Substitutions in a minibinder against a bacterial DinB-like domain-containing protein

A loop tryptophan is the most distinctive residue of this site on a bacterial DinB-like domain-containing protein, where aromatic side chains and a methionine lie among acidic groups.

Target sequence: MTVYSSTKEFEGASFVKASFKGATIRFSDVSGMKMRSVDVDGLDIDSHDLFFGSLLVNGVDVVPLVDAELNRQFPGRELQKAQTPEGLREGWVAVQAAWQETVDSTPSELVDEHVPDEWSLAQTLRHLILATDAWLGGGILRRSQPFHEIGQIFSGAEEMGFDMSIFRTEPPSYQEVLAVRAERQQQVTDFLATATPELLAEERQNPWGGDDWRPSVGDCIRVILEEEWAHLRYIRRDLALLS

Starting 65-residue minibinder: MRTLLELIYALARGSSEEVRRRLRENFPRFAFFVENIIDKYREKGVPTSEILRLLWQFLSRLPPR

That tryptophan, target Trp208, initially meets binder Leu5 in helix 1 and Trp56 in helix 4. All structures and binding outcomes here are predictions, with no measurements behind them. Each variant carries binder substitutions and is compared with the parent sequence, the best design up to that point.

(1) Phe27→Gln + Ile37→Val decreases predicted affinity. Binder Gln27, in a loop, still lies against target Glu159 and adds a hydrogen bond to its backbone, while position 37 in helix 3 loses a marginal contact. Nearby binder Asn36 and Lys40 lose polar links to target Asp29, which may outweigh the gain.

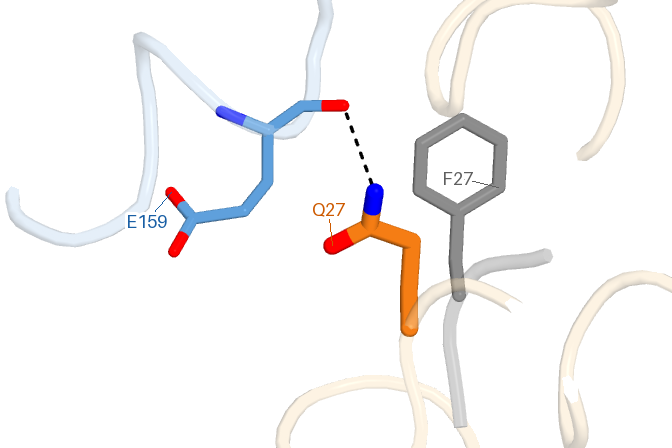
Phe27→Gln beside target Glu159, with the old side chain gray, the new one orange and target residues blue. The close-ups each come from a single predicted structure, whose polar contacts are dashed; the discussion ignores those that don't recur across predictions.

(2) Thr3→Asn + Leu59→Phe comes out far ahead in the prediction and becomes the parent sequence. Binder Asn3, in the opening loop, hydrogen-bonds to the backbone of target Met160. In helix 4, leucine reaches only target Met160, whereas phenylalanine also meets Phe154 and Trp208. The ring plausibly fills this hydrophobic patch better, although neither substitution is tested alone.

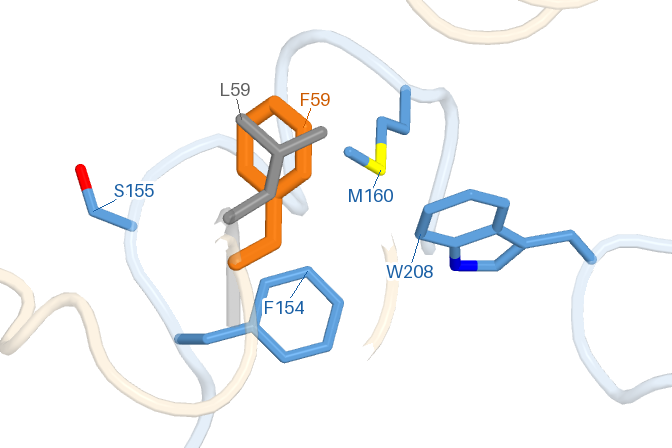
Leu59→Phe among target Phe154, Met160 and Trp208.

(3) For Tyr9→Gln + Phe30→Tyr, the predicted effect is negative. In helix 1, glutamine keeps tyrosine's hydrogen bond to the target Gly209 backbone but gives up Asn206, Trp208 and Asp212. A new bond from binder loop residue Tyr30 to the target Gly156 backbone apparently does not compensate.

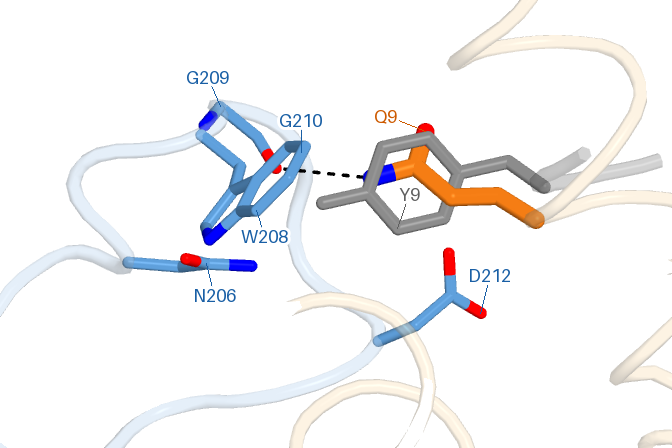
Tyr9→Gln with target Asn206, Trp208, Gly209 and Asp212.

(4) Phe30→Tyr + Thr48→Val comes out behind in the prediction. Binder Tyr30 adds hydrogen bonds to target Ser155 and Gly156, but its neighbour Arg29 loses a salt bridge to target Glu159. That loss accompanies both Tyr30 variants, suggesting that the hydroxyl disturbs this loop. Binder Val48, in helix 4, makes no lasting contact.

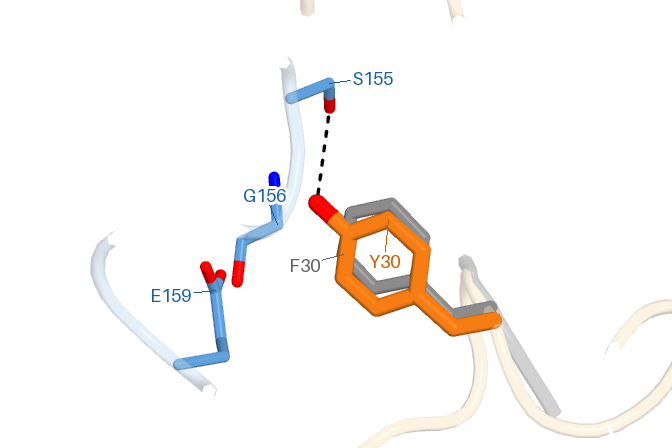
Phe30→Tyr beside target Ser155, Gly156 and Glu159.

(5) Predicted affinity decreases sharply with Phe59→Ser + Pro63→Asp. The small, polar serine retains target Phe154 but loses Met160 and Trp208, probably leaving the patch underfilled. In the binder's tail, position 63 shifts from target Glu118 and Trp119 to target Phe27.

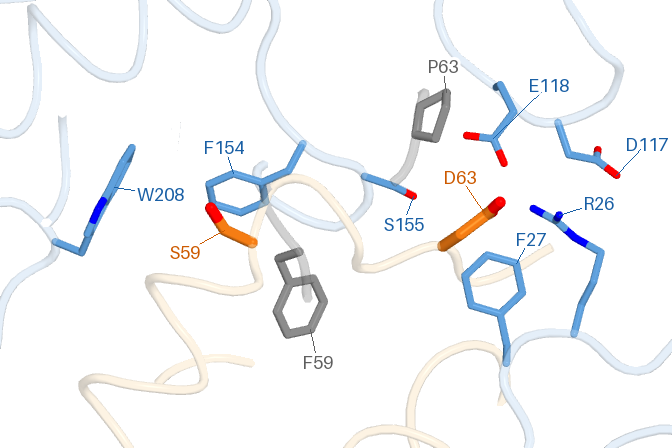
Phe59→Ser + Pro63→Asp with target Phe27, Glu118, Phe154 and Trp208.

(6) Ser60→Lys + Pro63→Leu has a strongly negative predicted effect. In helix 4, lysine gains a salt bridge to target Glu227, but serine's backbone hydrogen bond to target His127 disappears. Leucine keeps proline's contact with target Trp119. Binder Leu5 and Tyr9 both lose target Trp208, perhaps because the added bulk displaces the binder.

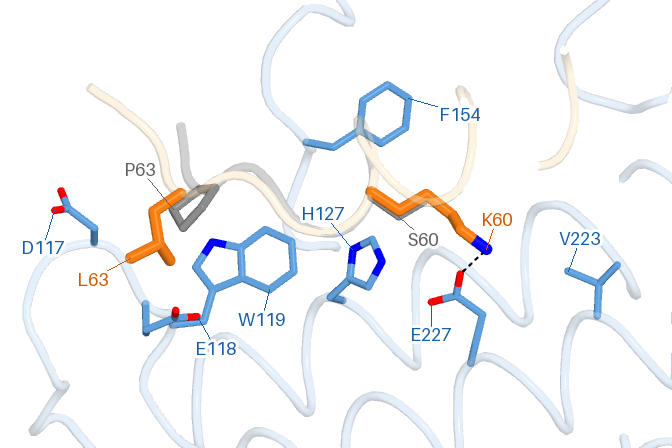
Ser60→Lys + Pro63→Leu with target Trp119, His127 and Glu227.

(7) Asn3→Leu + Phe32→Trp falls far behind in the prediction. Leucine's side chain cannot replace asparagine's hydrogen bond to target Met160, and binder Leu4 loses its backbone pairing with target Glu159. In helix 3, tryptophan keeps target Ser6 but, despite its size, loses Lys8.

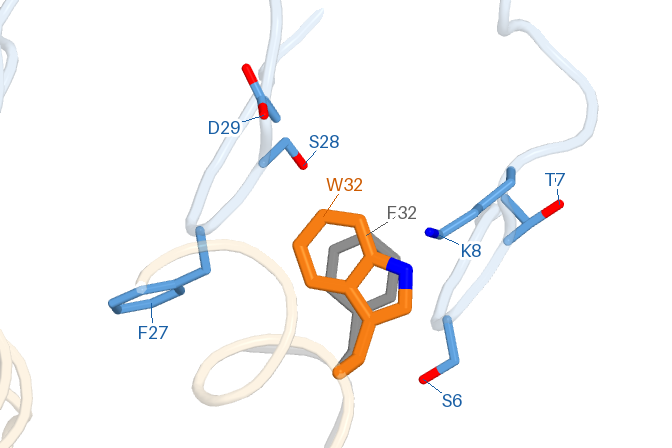
Phe32→Trp near target Ser6, Thr7 and Lys8.

(8) With Lys40→Ser + Tyr41→Arg, predicted affinity decreases greatly. Serine removes helix 3 salt bridges to target Asp29 and Asp49. Arginine replaces tyrosine's hydrogen bond to Asp49 with a salt bridge, so simply moving the positive charge along seems insufficient for this acidic pair.

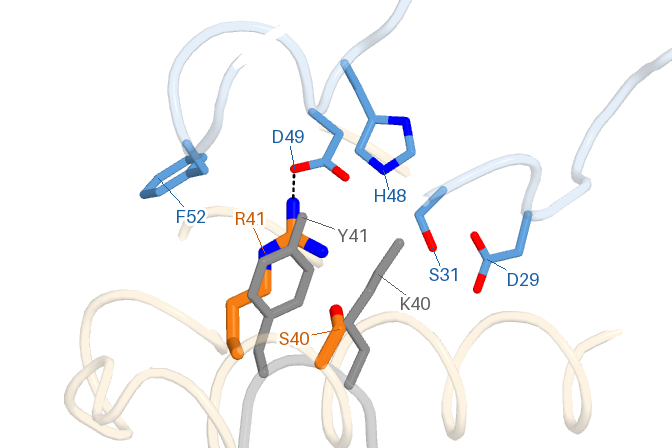
Lys40→Ser + Tyr41→Arg with target Asp29, Asp49 and Phe52.

(9) Phe33→Gln + Thr48→Val increases predicted affinity, and both substitutions enter the parent sequence. Glutamine in helix 3 rests against target Phe27, as phenylalanine does, while valine turns a glancing contact with target Asp212 into steady packing. Binder Tyr9 trades its hydrogen bond with target Asn206 for one to the Trp208 backbone. Valine also appears in variant 4, so it does not guarantee a gain.

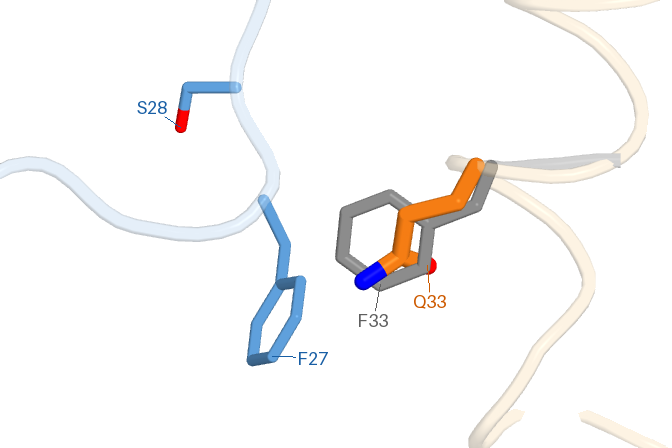
Phe33→Gln beside target Phe27 and Ser28.

(10) The predicted effect of Phe27→Pro + Gln33→Asn is strongly negative. Both shorter side chains nearly lose their partners, target Glu159 and target Phe27 respectively. Proline may also reshape the binder loop, where Phe30 loses target Ser155.

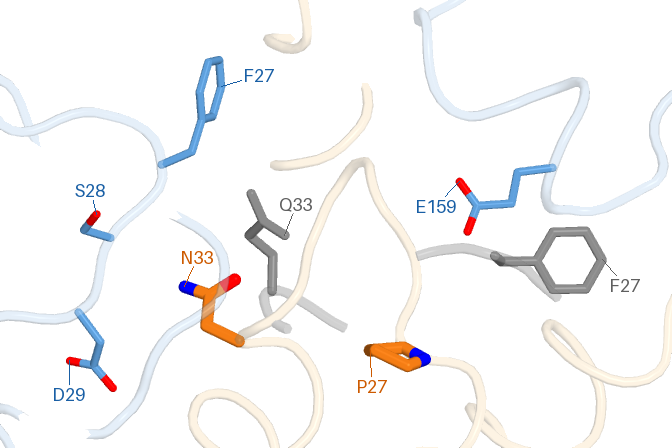
Phe27→Pro + Gln33→Asn with target Phe27, Asp29 and Glu159.

(11) Leu5→Ile + Phe59→Leu comes out far behind in the prediction. Isoleucine preserves the contacts with target Met160 and Trp208, but binder Leu59 loses target Phe154 and Trp208. Together with variants 2 and 5, this suggests that the patch prefers an aromatic ring.

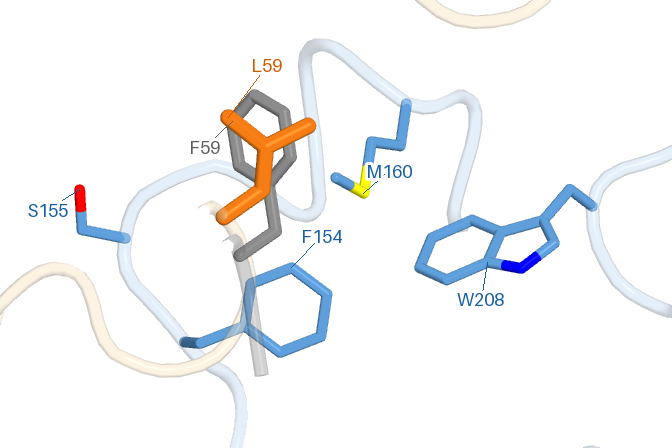
Phe59→Leu among target Phe154, Met160 and Trp208.

(12) Tyr9→Phe + Arg13→Ser sharply decreases predicted affinity. Without its hydroxyl, the ring loses the hydrogen bonds to the backbone of target Trp208 and Gly209 and only grazes that loop. Serine removes the salt bridge to target Asp212, leaving helix 1 without either polar attachment.

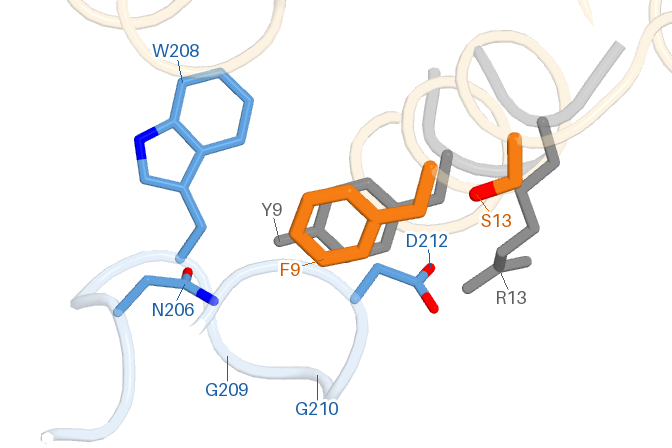
Tyr9→Phe + Arg13→Ser with target Trp208, Gly209 and Asp212.

(13) Ser60→Val + Leu62→Met has a negative predicted effect. Valine touches target His127, Phe154 and Trp208 but forfeits hydrogen bonds to His127 and Glu227, apparently a poor exchange. In the tail, methionine keeps target Ser155 and loses target Phe27.

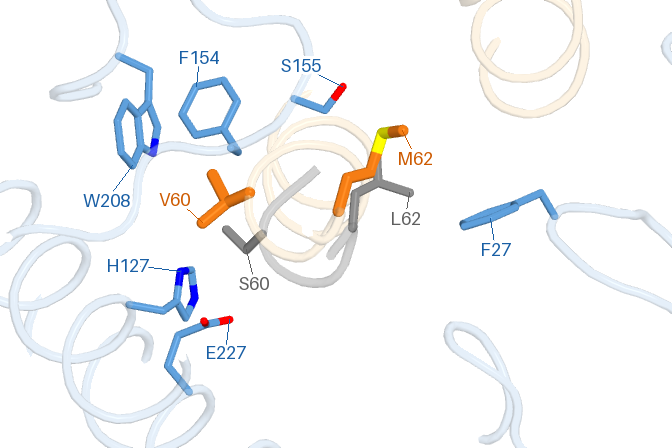
Ser60→Val + Leu62→Met with target Phe27, His127, Ser155 and Glu227.

(14) Predicted affinity decreases with Leu5→Ala + Gln33→Phe. Alanine still meets target Met160 and Trp208, and the restored phenylalanine still meets target Phe27, so the direct contacts do not explain the result. Elsewhere, binder Val48 and Leu52 lose target Asp212.

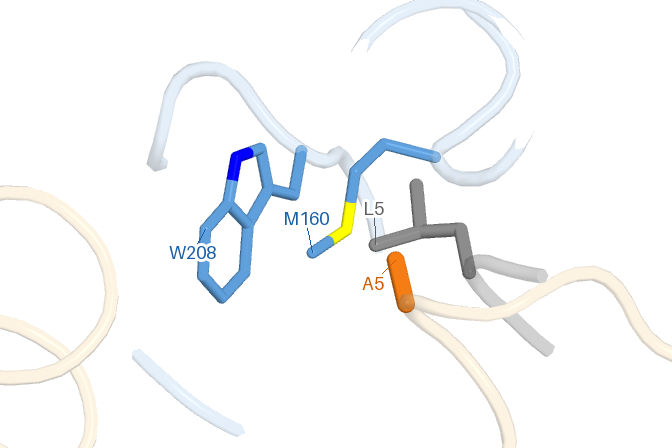
Leu5→Ala beside target Met160 and Trp208.

(15) Tyr9→Thr + Lys44→Leu ends far behind in the prediction. Threonine touches target Asp212 but seems too short to reach tyrosine's backbone partners, Trp208 and Gly209. Binder position 44, in helix 3, gives up only a faint contact with target Phe52.

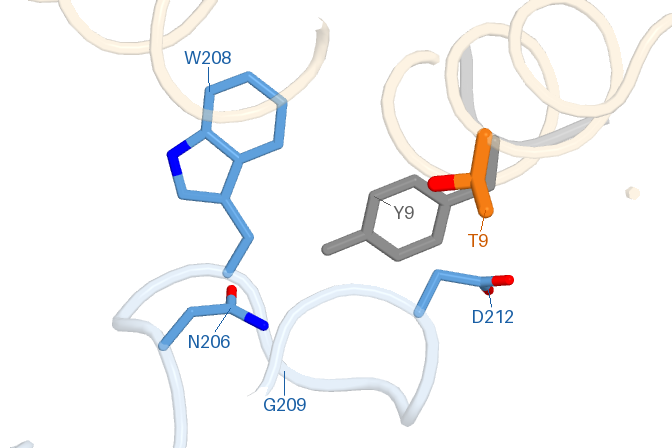
Tyr9→Thr with target Trp208, Gly209 and Asp212.

(16) Tyr9→Arg + Leu54→Val leaves predicted affinity essentially unchanged, and the parent sequence is retained. Arginine loses the ring's packing yet keeps both backbone hydrogen bonds to target Trp208 and Gly209, suggesting that reach and hydrogen-bond donation matter more here than aromaticity. In helix 4, valine loses leucine's contact with target Phe52, which binder Lys44 now meets.

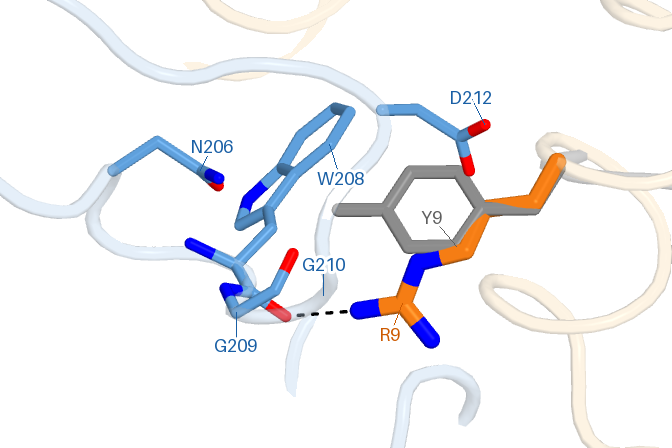
Tyr9→Arg with target Trp208, Gly209 and Asp212.

(17) For Arg29→Asn + Leu62→Val, the predicted effect is large and negative. Neutral asparagine cannot keep the salt bridge to target Glu159, and valine holds target Phe27 but loses Ser155. Both substitutions thus remove contacts from the same stretch of the target.

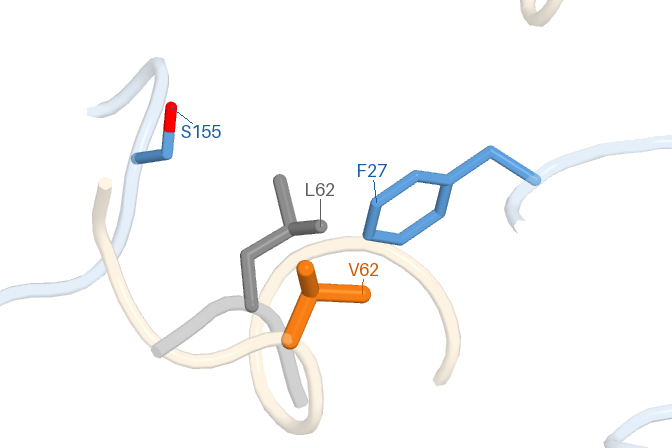
Leu62→Val beside target Phe27 and Ser155.

(18) Leu52→Lys + Phe58→Ile greatly decreases predicted affinity. In helix 4, lysine exchanges packing against target Asp212 and Trp213 for a salt bridge to Asp212, while position 58 moves from target Phe27 to His48. The new charge pair probably cannot offset the lost hydrophobic contacts.

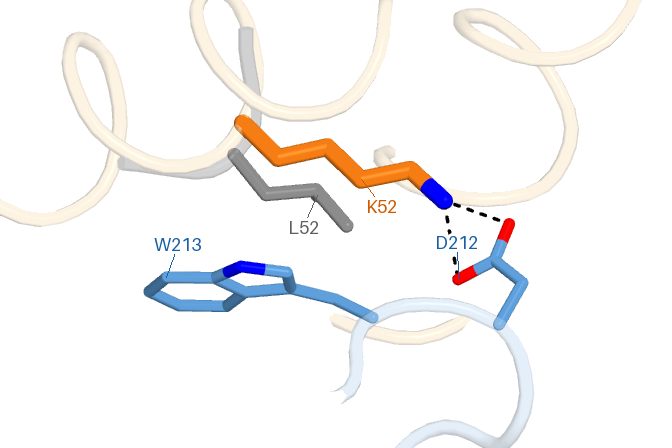
Leu52→Lys beside target Asp212 and Trp213.

The best design overall is variant 9, carrying Thr3→Asn + Phe33→Gln + Thr48→Val + Leu59→Phe. It comes out far ahead of the start in the prediction, with a confidently modelled interface.

Final sequence: MRNLLELIYALARGSSEEVRRRLRENFPRFAFQVENIIDKYREKGVPVSEILRLLWQFFSRLPPR

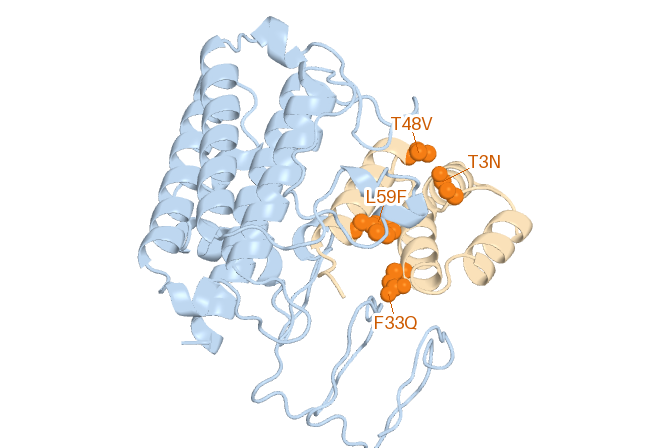
The final complex, with the target pale blue, the binder pale orange and side chains that differ from the start as orange spheres.

The predictions favor a hydrophobic face on binder helix 4: an aromatic ring at 59 against target Phe154, Met160 and Trp208, leucine at 52 against target Trp213, and phenylalanine at 58 against target Phe27. Binder Trp56 packs extensively but is never varied. Glutamine at 33 and valine at 48 are favored as a pair.

Around this face, they favor hydrogen bonds to the target backbone from asparagine at binder position 3 and a long donor, tyrosine or arginine, at 9. Serine suits position 60, beside target His127 and Glu227, and positive charges at 13, 29 and 40 match target Asp212, Glu159 and Asp49. They disfavor shortening these donors, removing these charges, shrinking 59, enlarging 60, adding a hydroxyl at 30 or replacing proline at 63. Because every variant changes two residues, each single-position preference remains an inference.